# Designing a minibinder against a molybdopterin synthase subunit

The target is the molybdopterin synthase sulfur carrier subunit from Erythrobacteraceae.

Target sequence: MKQGIRIVYLGRLAEVAGKPESEIGSSFGELDWPDILAVLDNHVADGLADAVRDERVKVALNGAVLADRESLVARNGDEVAFLPPVSGG

Starting binder: QLHRPLNPEEERVFQILLPRYVTPEEFDRYMGEMRRLKERYAEGGRLDEAVLARNPEAAREYDALMREVVARVQAVRARERAAR

Computed backbone of the complex, before any changes:
């Protein structure tokens, strides 16, 4: 039985991550926003957490863009997508 | 209903996250207690399913440690939610 949080990196974030997505297991049963950042920084790729911290990056939980990404709580079986800004650059 | 052992990736993620929830002293205690269990029951290797299945005492000690840690994580999360 697959028990993880799927993290999807869109646009340039996939290149920073070095992959289009990750699956992260958690024995805590859930990960909040600071947990996700810590995992990106320490487990996925250098510079990824900093790229995602850019306040212009949107976060979608199971396809729904969050009005306040700092309220994110993801559980095993959820999908978290990071959407970079689309304006030039 | 005892805690099952973490695989290596899960253990690494757990150790990355735990410092958000415990003091440095508590983290060192967790690492020391886990090291002691690994030395006693796994010859310094991992506490995997086979080790815990062969050693019910190890399974209970591991479960007690995990329950203590999980309770602390839940308490901190509850405090953070109340502060919002």
């Amino acid at each position: 039985m697959k028990q993880g949080i799927r993290i999807v990196y869109l646009g340039r974030l996939a290149e920073v991550a070095g992959k289009p997505e990750s699956e992260i297991g958690s024995s805590f049963g859930e990960l909040d926003w600071p947990d996700i950042l810590a995992v990106l920084d320490n487990h996925v790729a250098d510079g990824l957490a900093d790229a995602v911290r850019d306040e212009r990056v949107k976060v979608a939980l199971n396809g729904a863009v969050l009005a306040d990404r700092e309220s994110l709580v993801a559980r095993n079986g959820d999908e978290v997508a990071f959407l970079p800004p689309v304006s030039g650059g | 209903q005892l805690h099952r052992p973490l695989n290596p990736e899960e253990e690494r993620v757990f150790q990355i996250l735990l410092p958000r929830y415990v003091t440095p002293e508590e983290f060192d205690r967790y690492m020391g207690e886990m090291r002691r269990l690994k030395e006693r029951y796994a010859e310094g290797g991992r506490l995997d399913e086979a080790v815990l299945a062969r050693n019910p005492e190890a399974a209970r000690e591991y479960d007690a440690l995990m329950r203590e840690v999980v309770a602390r994580v839940q308490a901190v999360r509850a405090r953070e939610r109340a502060a919002r």

Every structure and every change in binding described here is a computer prediction, not a measurement.

1. What happens when the binder has glutamate in place of both Arg4 and Arg12? The pair is computed to be favorable, and this design becomes the reference, the running best on which trials are built and judged. Arg12, in helix 1, only grazes the target's His43, whereas Glu12 hydrogen-bonds to it. Glu4, in a loop, just brushes target Lys2. The new hydrogen bond is a plausible cause, though neither mutation is tested alone.

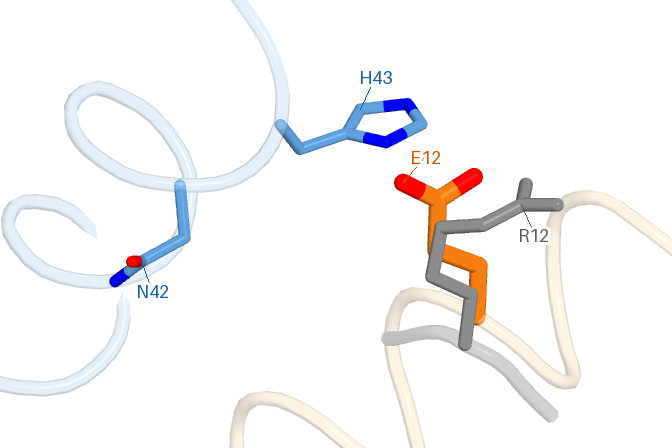
Glutamate (orange) in place of Arg12 (gray), with target Asn42 and His43 (blue). In every panel, a dashed line is a polar contact in that particular model; the text goes by what most predictions agree on, which may be fewer bonds.

2. How does the binder fare with tyrosine in place of Leu17 and methionine in place of Arg77? The result is computed to be strongly unfavorable, and no reliable bound arrangement emerges. In the reference, Leu17 rests against target Phe28, Asp35 and Val39, while Arg77 bonds to the target's Glu30 backbone and pairs with its Asp35. Tyrosine may be too bulky or polar for the leucine's place.

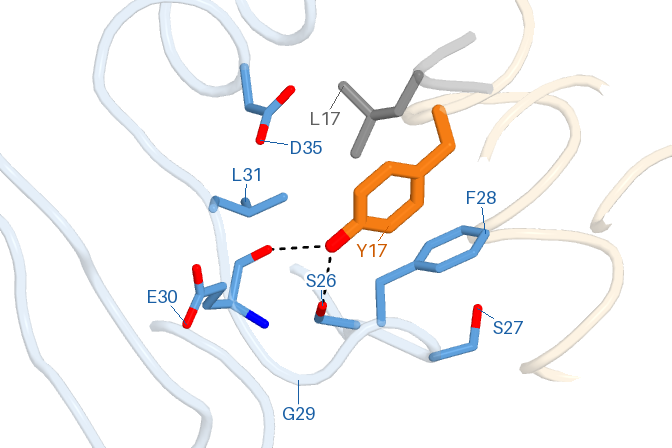
Tyrosine in place of Leu17, near target Phe28, Leu31 and Asp35.

3. What about lysine in place of Val73, in helix 4? This mutation is computed to be unfavorable. Lysine keeps the contact with target Phe28, adding a hydrogen bond to the Glu30 backbone and a salt bridge to Asp35. Among other shifts, however, binder Glu9 and Val13 lose their hold on target His43, so the local gains may come at the cost of seating helix 1.

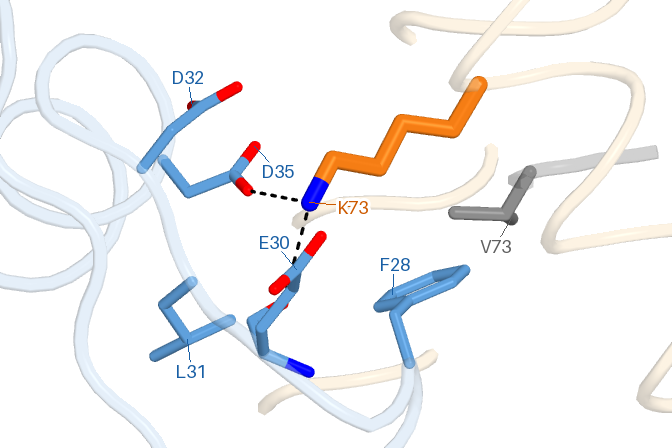
Lysine in place of Val73, near target Phe28, Glu30 and Asp35.

4. What follows from tyrosine in place of Leu17 with leucine in place of Tyr21? Together they are computed to be highly unfavorable, leaving the binder's placement uncertain. Tyr21 normally lies against target Phe28 and hydrogen-bonds to Asp35, a bond that a leucine side chain cannot make. Tyr17 is shared with trial 2, which casts suspicion on it without isolating it.

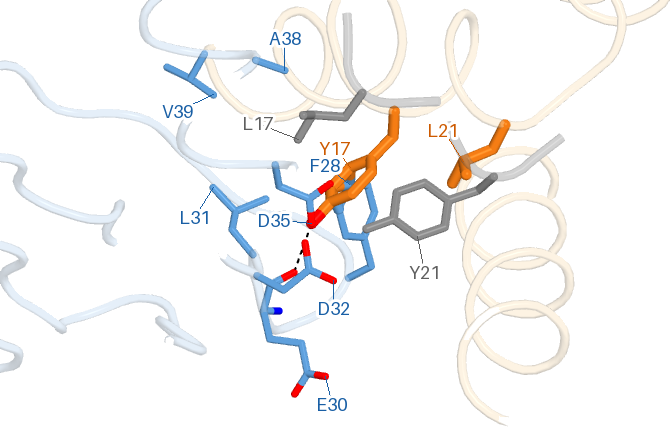
Tyrosine in place of Leu17 and leucine in place of Tyr21, near target Phe28, Asp35 and Val39.

5. And glutamine in place of Pro5 with isoleucine in place of Arg20? The combination is computed to be very unfavorable, with no dependable model of the complex. Pro5, in a loop, scarcely reaches target Lys2, but Arg20 forms salt bridges with target Asp32 and Asp35. Removing that positive charge seems the likelier problem.

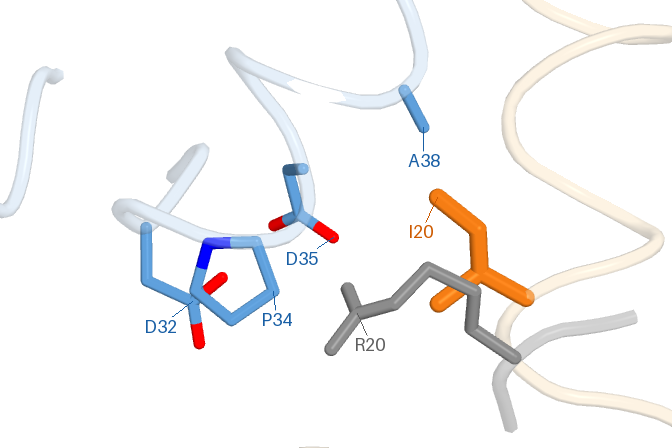
Isoleucine in place of Arg20, near target Asp32, Pro34 and Asp35.

6. What does lysine in place of Pro19 do? It is computed to be favorable and joins the reference. Neither residue makes steady contact with the target, but proline disrupts helical hydrogen bonding, so replacing it may let helix 1 settle. Binder Val13, Arg20 and Val69 gain contacts with target Val39, Ala38 and Phe28, respectively. Target Asp32 loses its salt bridge to binder Arg20, but also its closeness to the like-charged binder Glu80.

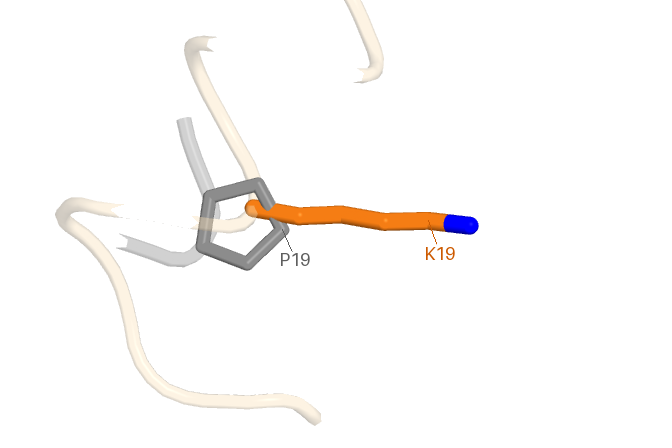
Lysine in place of Pro19, with no target residue near enough to show.

7. How do serine in place of Val13 and glutamine in place of Tyr21 perform? They are computed to be sharply unfavorable, and the binder cannot be placed with confidence. Val13 ordinarily nestles among target Ile24, Val39 and His43, a largely nonpolar patch that probably suits serine poorly. Glutamine may also fail to reproduce Tyr21's hydrogen bond to target Asp35.

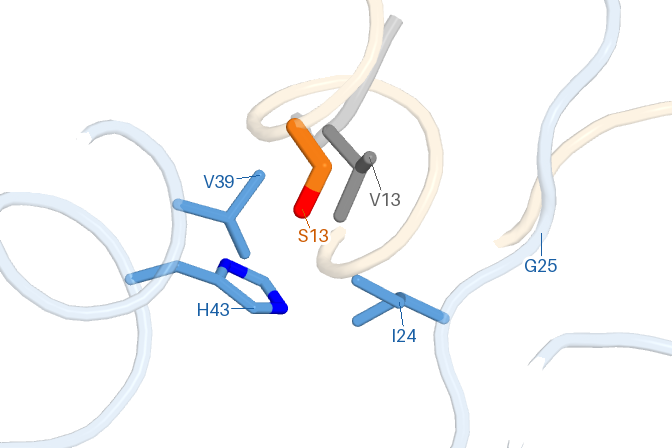
Serine in place of Val13, near target Ile24, Val39 and His43.

8. What comes of valine in place of Glu12 and histidine in place of Phe14? This trial is computed to be unfavorable. Val12 still touches target His43 but cannot hydrogen-bond to it. His14 keeps phenylalanine's contacts with target Ser27 and Phe28 and adds a hydrogen bond to Ser27. The cost could lie in the lost bond or in the more polar ring.

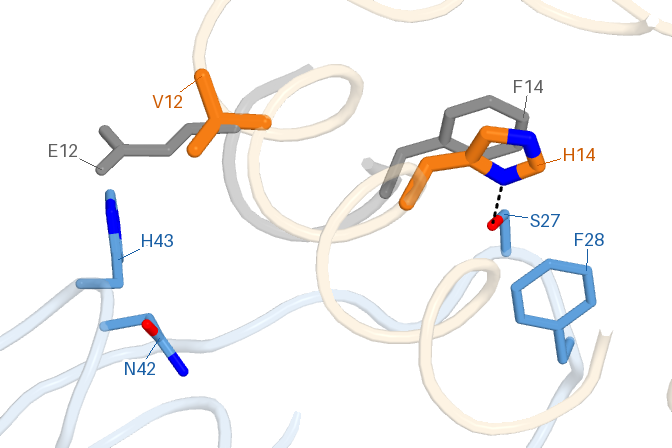
Histidine in place of Phe14 and valine in place of Glu12, near target Ser27, Phe28 and His43.

9. What if there is arginine in place of Phe14 and alanine in place of Leu18? The effect is computed to be strongly unfavorable, with no trustworthy binding geometry. Both original side chains lean on target Phe28, and a charged residue and a tiny one presumably give that ring too little nonpolar cover.

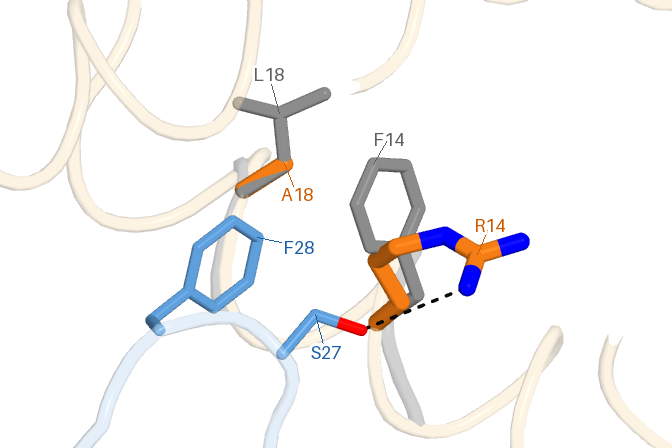
Arginine in place of Phe14 and alanine in place of Leu18, near target Ser27 and Phe28.

10. What does isoleucine in place of Arg20 do by itself? Alone, it is computed to be highly unfavorable. Arginine lies along target Pro34, Asp35 and Ala38 and forms a salt bridge with Asp35, while isoleucine retains only Ala38. This suggests that the position needs reach and positive charge, and it could account for trial 5.

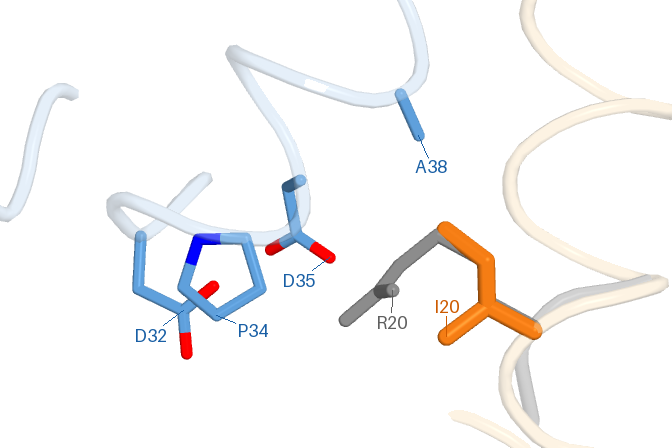
Isoleucine in place of Arg20, with target Pro34, Asp35 and Ala38.

11. How about serine in place of Glu12 and leucine in place of Val70? These mutations are computed to be unfavorable. Serine preserves the hydrogen bond to target His43 but loses glutamate's packing there. Leu70 reaches target Ser27 as well as Phe28, whose ring gains binder Tyr21 as a neighbor and loses binder Val69. Either the thinner His43 contact or this reshuffling might be responsible.

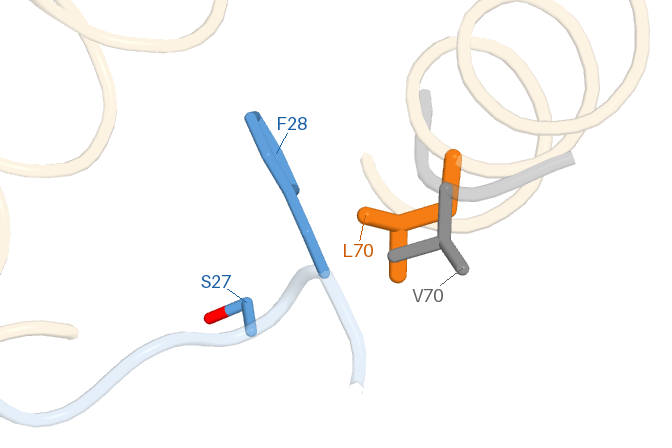
Leucine in place of Val70, near target Ser27 and Phe28.

12. What is the effect of glycine in place of Phe14? The mutation is computed to be unfavorable. Phenylalanine covers target Ser27 and Phe28, whereas glycine hardly meets Phe28. Lost packing is the likely reason, perhaps compounded by glycine's tendency to loosen helices.

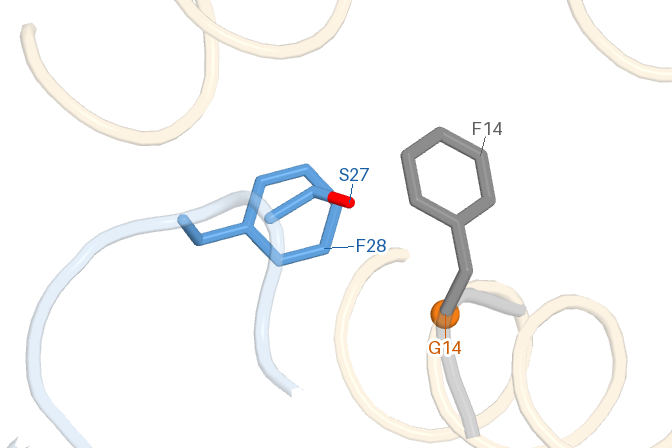
Glycine in place of Phe14, near target Ser27 and Phe28.

13. Where do lysine in place of Leu17 and serine in place of Arg20 lead? The outcome is computed to be very unfavorable, and the bound position is unresolved. Leu17 sits among target Phe28, Leu31, Asp35 and Val39, mostly hydrophobic company in which a charge is probably costly. Serine, meanwhile, cannot supply Arg20's salt bridge to target Asp35.

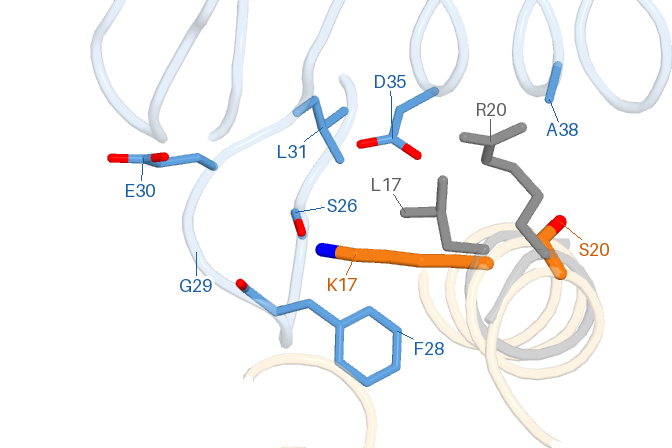
Lysine in place of Leu17 and serine in place of Arg20, overlaid on the earlier design's pose near target Phe28, Leu31 and Asp35.

14. What results from isoleucine in place of Glu9 and alanine in place of Val69? The pair is computed to be strongly unfavorable. Ile9 touches target His43 as glutamate does, but Ala69 nearly loses target Phe28, and binder Arg20 stops packing against target Asp35. These modest changes do not fully explain so large a drop.

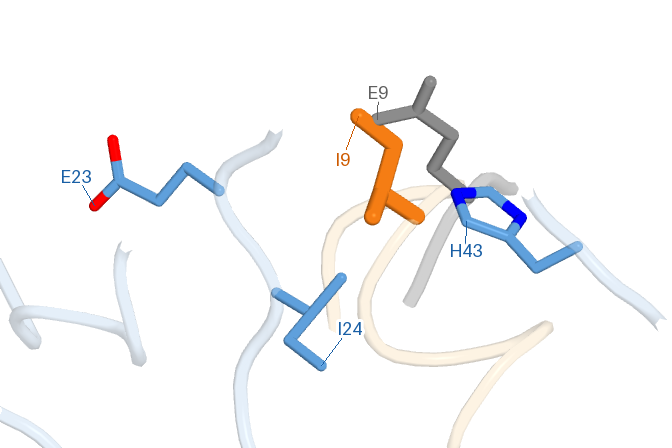
Isoleucine in place of Glu9, near target Glu23, Ile24 and His43.

15. How does the design respond to aspartate in place of Glu9 and methionine in place of Arg77? The change is computed to be favorable, and both mutations enter the reference. Asp9 stays against target His43. Met77 gives up arginine's backbone hydrogen bonds to target Phe28 and Glu30 and its salt bridge to Asp35, and instead packs against Phe28. Binder Gln74 also gains contact with that residue, and binder Arg81 bonds to the target's Glu30 backbone. Better enclosure of Phe28 may be the benefit, though Asp9 could contribute.

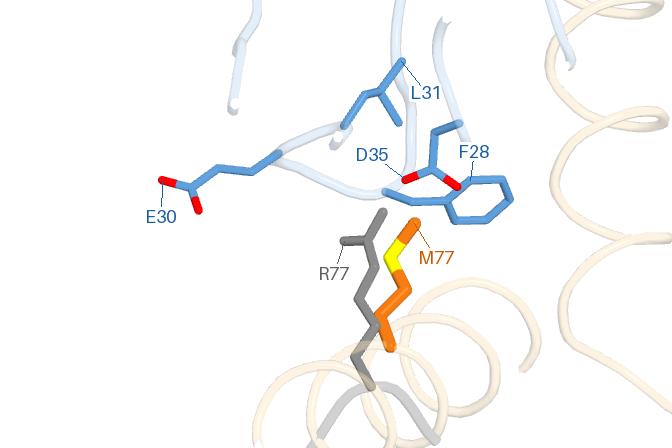
Methionine in place of Arg77, near target Phe28, Glu30 and Asp35.

16. What about valine in place of Leu18 with leucine in place of Arg20? This is computed to be highly unfavorable. Val18 makes firmer contact with target Phe28, although binder Val69 loses its own. Leu20 only skims target Asp35 and Ala38, and the missing salt bridge probably dominates, in line with trial 10.

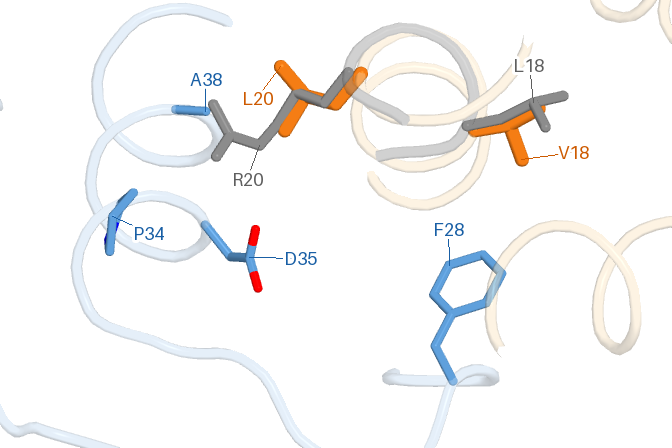
Leucine in place of Arg20 and valine in place of Leu18, near target Phe28, Asp35 and Ala38.

17. What happens with leucine in place of Asp9 and phenylalanine in place of Leu17? The two are computed to be sharply unfavorable. Leu9 leaves target His43 and merely brushes Glu23. Phe17 keeps leucine's partners, yet binder Ile16, Val69 and Val70 lose target Ala38, Phe28 and Ser27, respectively. The larger ring may wedge the surfaces apart, which would also fit the tyrosine trials.

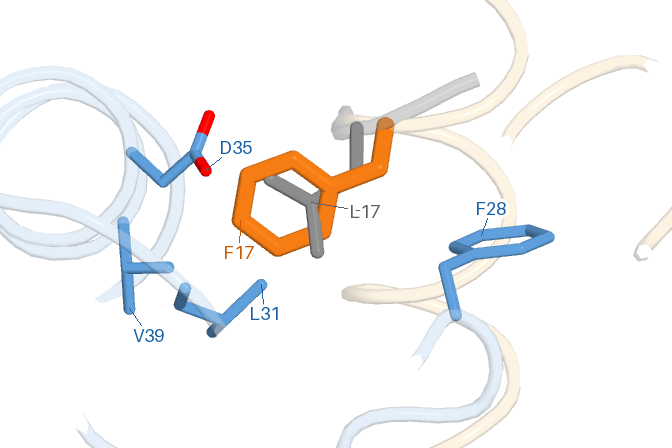
Phenylalanine in place of Leu17, near target Phe28, Leu31, Asp35 and Val39.

18. How does phenylalanine in place of Met77 fare? It is computed to be strongly unfavorable. The ring touches target Glu30 as well as Phe28, but Phe28 loses binder Val69 and Gln74 while gaining Leu18. Binder Arg81 trades its backbone hydrogen bond with target Glu30 for a salt bridge. A rigid ring may displace neighbors that flexible methionine accommodates.

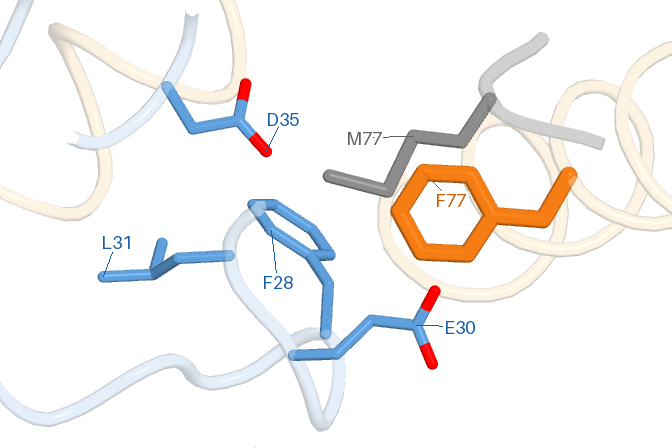
Phenylalanine in place of Met77, near target Phe28 and Glu30.

19. What do glutamine in place of Asp9 and histidine in place of Ile16 bring? They are computed to be very unfavorable. Gln9 scarcely reaches target His43. Ile16 spans target Ala38, Asn42 and His43, whereas His16 engages only Asn42, albeit with a hydrogen bond. Binder Glu12 loses its bond to target His43, and binder Val13 loses target Ile24 and Val39, suggesting that this stretch of helix 1 loosens.

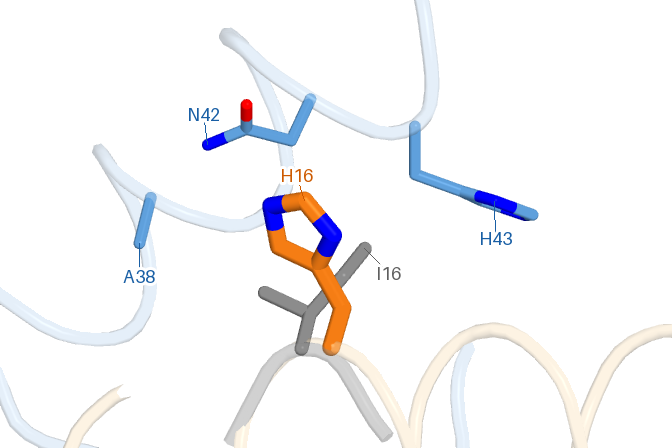
Histidine in place of Ile16, near target Ala38, Asn42 and His43.

The best design is the reference from trial 15, predicted to be far more favorable than the start, with a confidently modelled interface. It carries glutamate in place of Arg4 and Arg12, aspartate in place of Glu9, lysine in place of Pro19 and methionine in place of Arg77.

Final binder: QLHEPLNPDEEEVFQILLKRYVTPEEFDRYMGEMRRLKERYAEGGRLDEAVLARNPEAAREYDALMREVVARVQAVMARERAAR

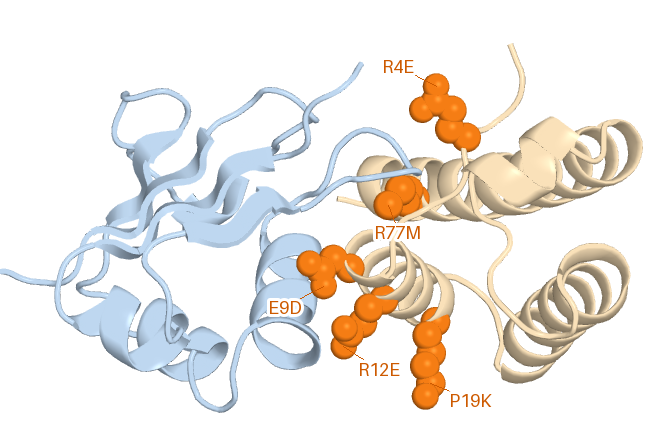
The final complex, with the target pale blue, the binder pale orange and the mutated side chains as orange spheres.

The predictions favor a binder that surrounds target Phe28 with nonpolar side chains: Phe14 and Leu17 from helix 1, and Val69, Val70, Val73 and a flexible Met77 from helix 4. Target Asp35 calls for polar partners, most clearly binder Arg20, supported by Tyr21 and Arg81. Around target Val39 and His43, the favored binder offers aliphatic Val13 and Ile16 beside acidic Asp9 and Glu12, although those positions are only tested in paired mutations.

The predictions argue against proline at binder position 19, glycine at 14, aliphatic residues at 20, lysine at 73 and phenylalanine at 77, and, less directly, against aromatic or charged residues at 17. They also suggest that an extra hydrogen bond or salt bridge is a poor trade when it disturbs the packing elsewhere.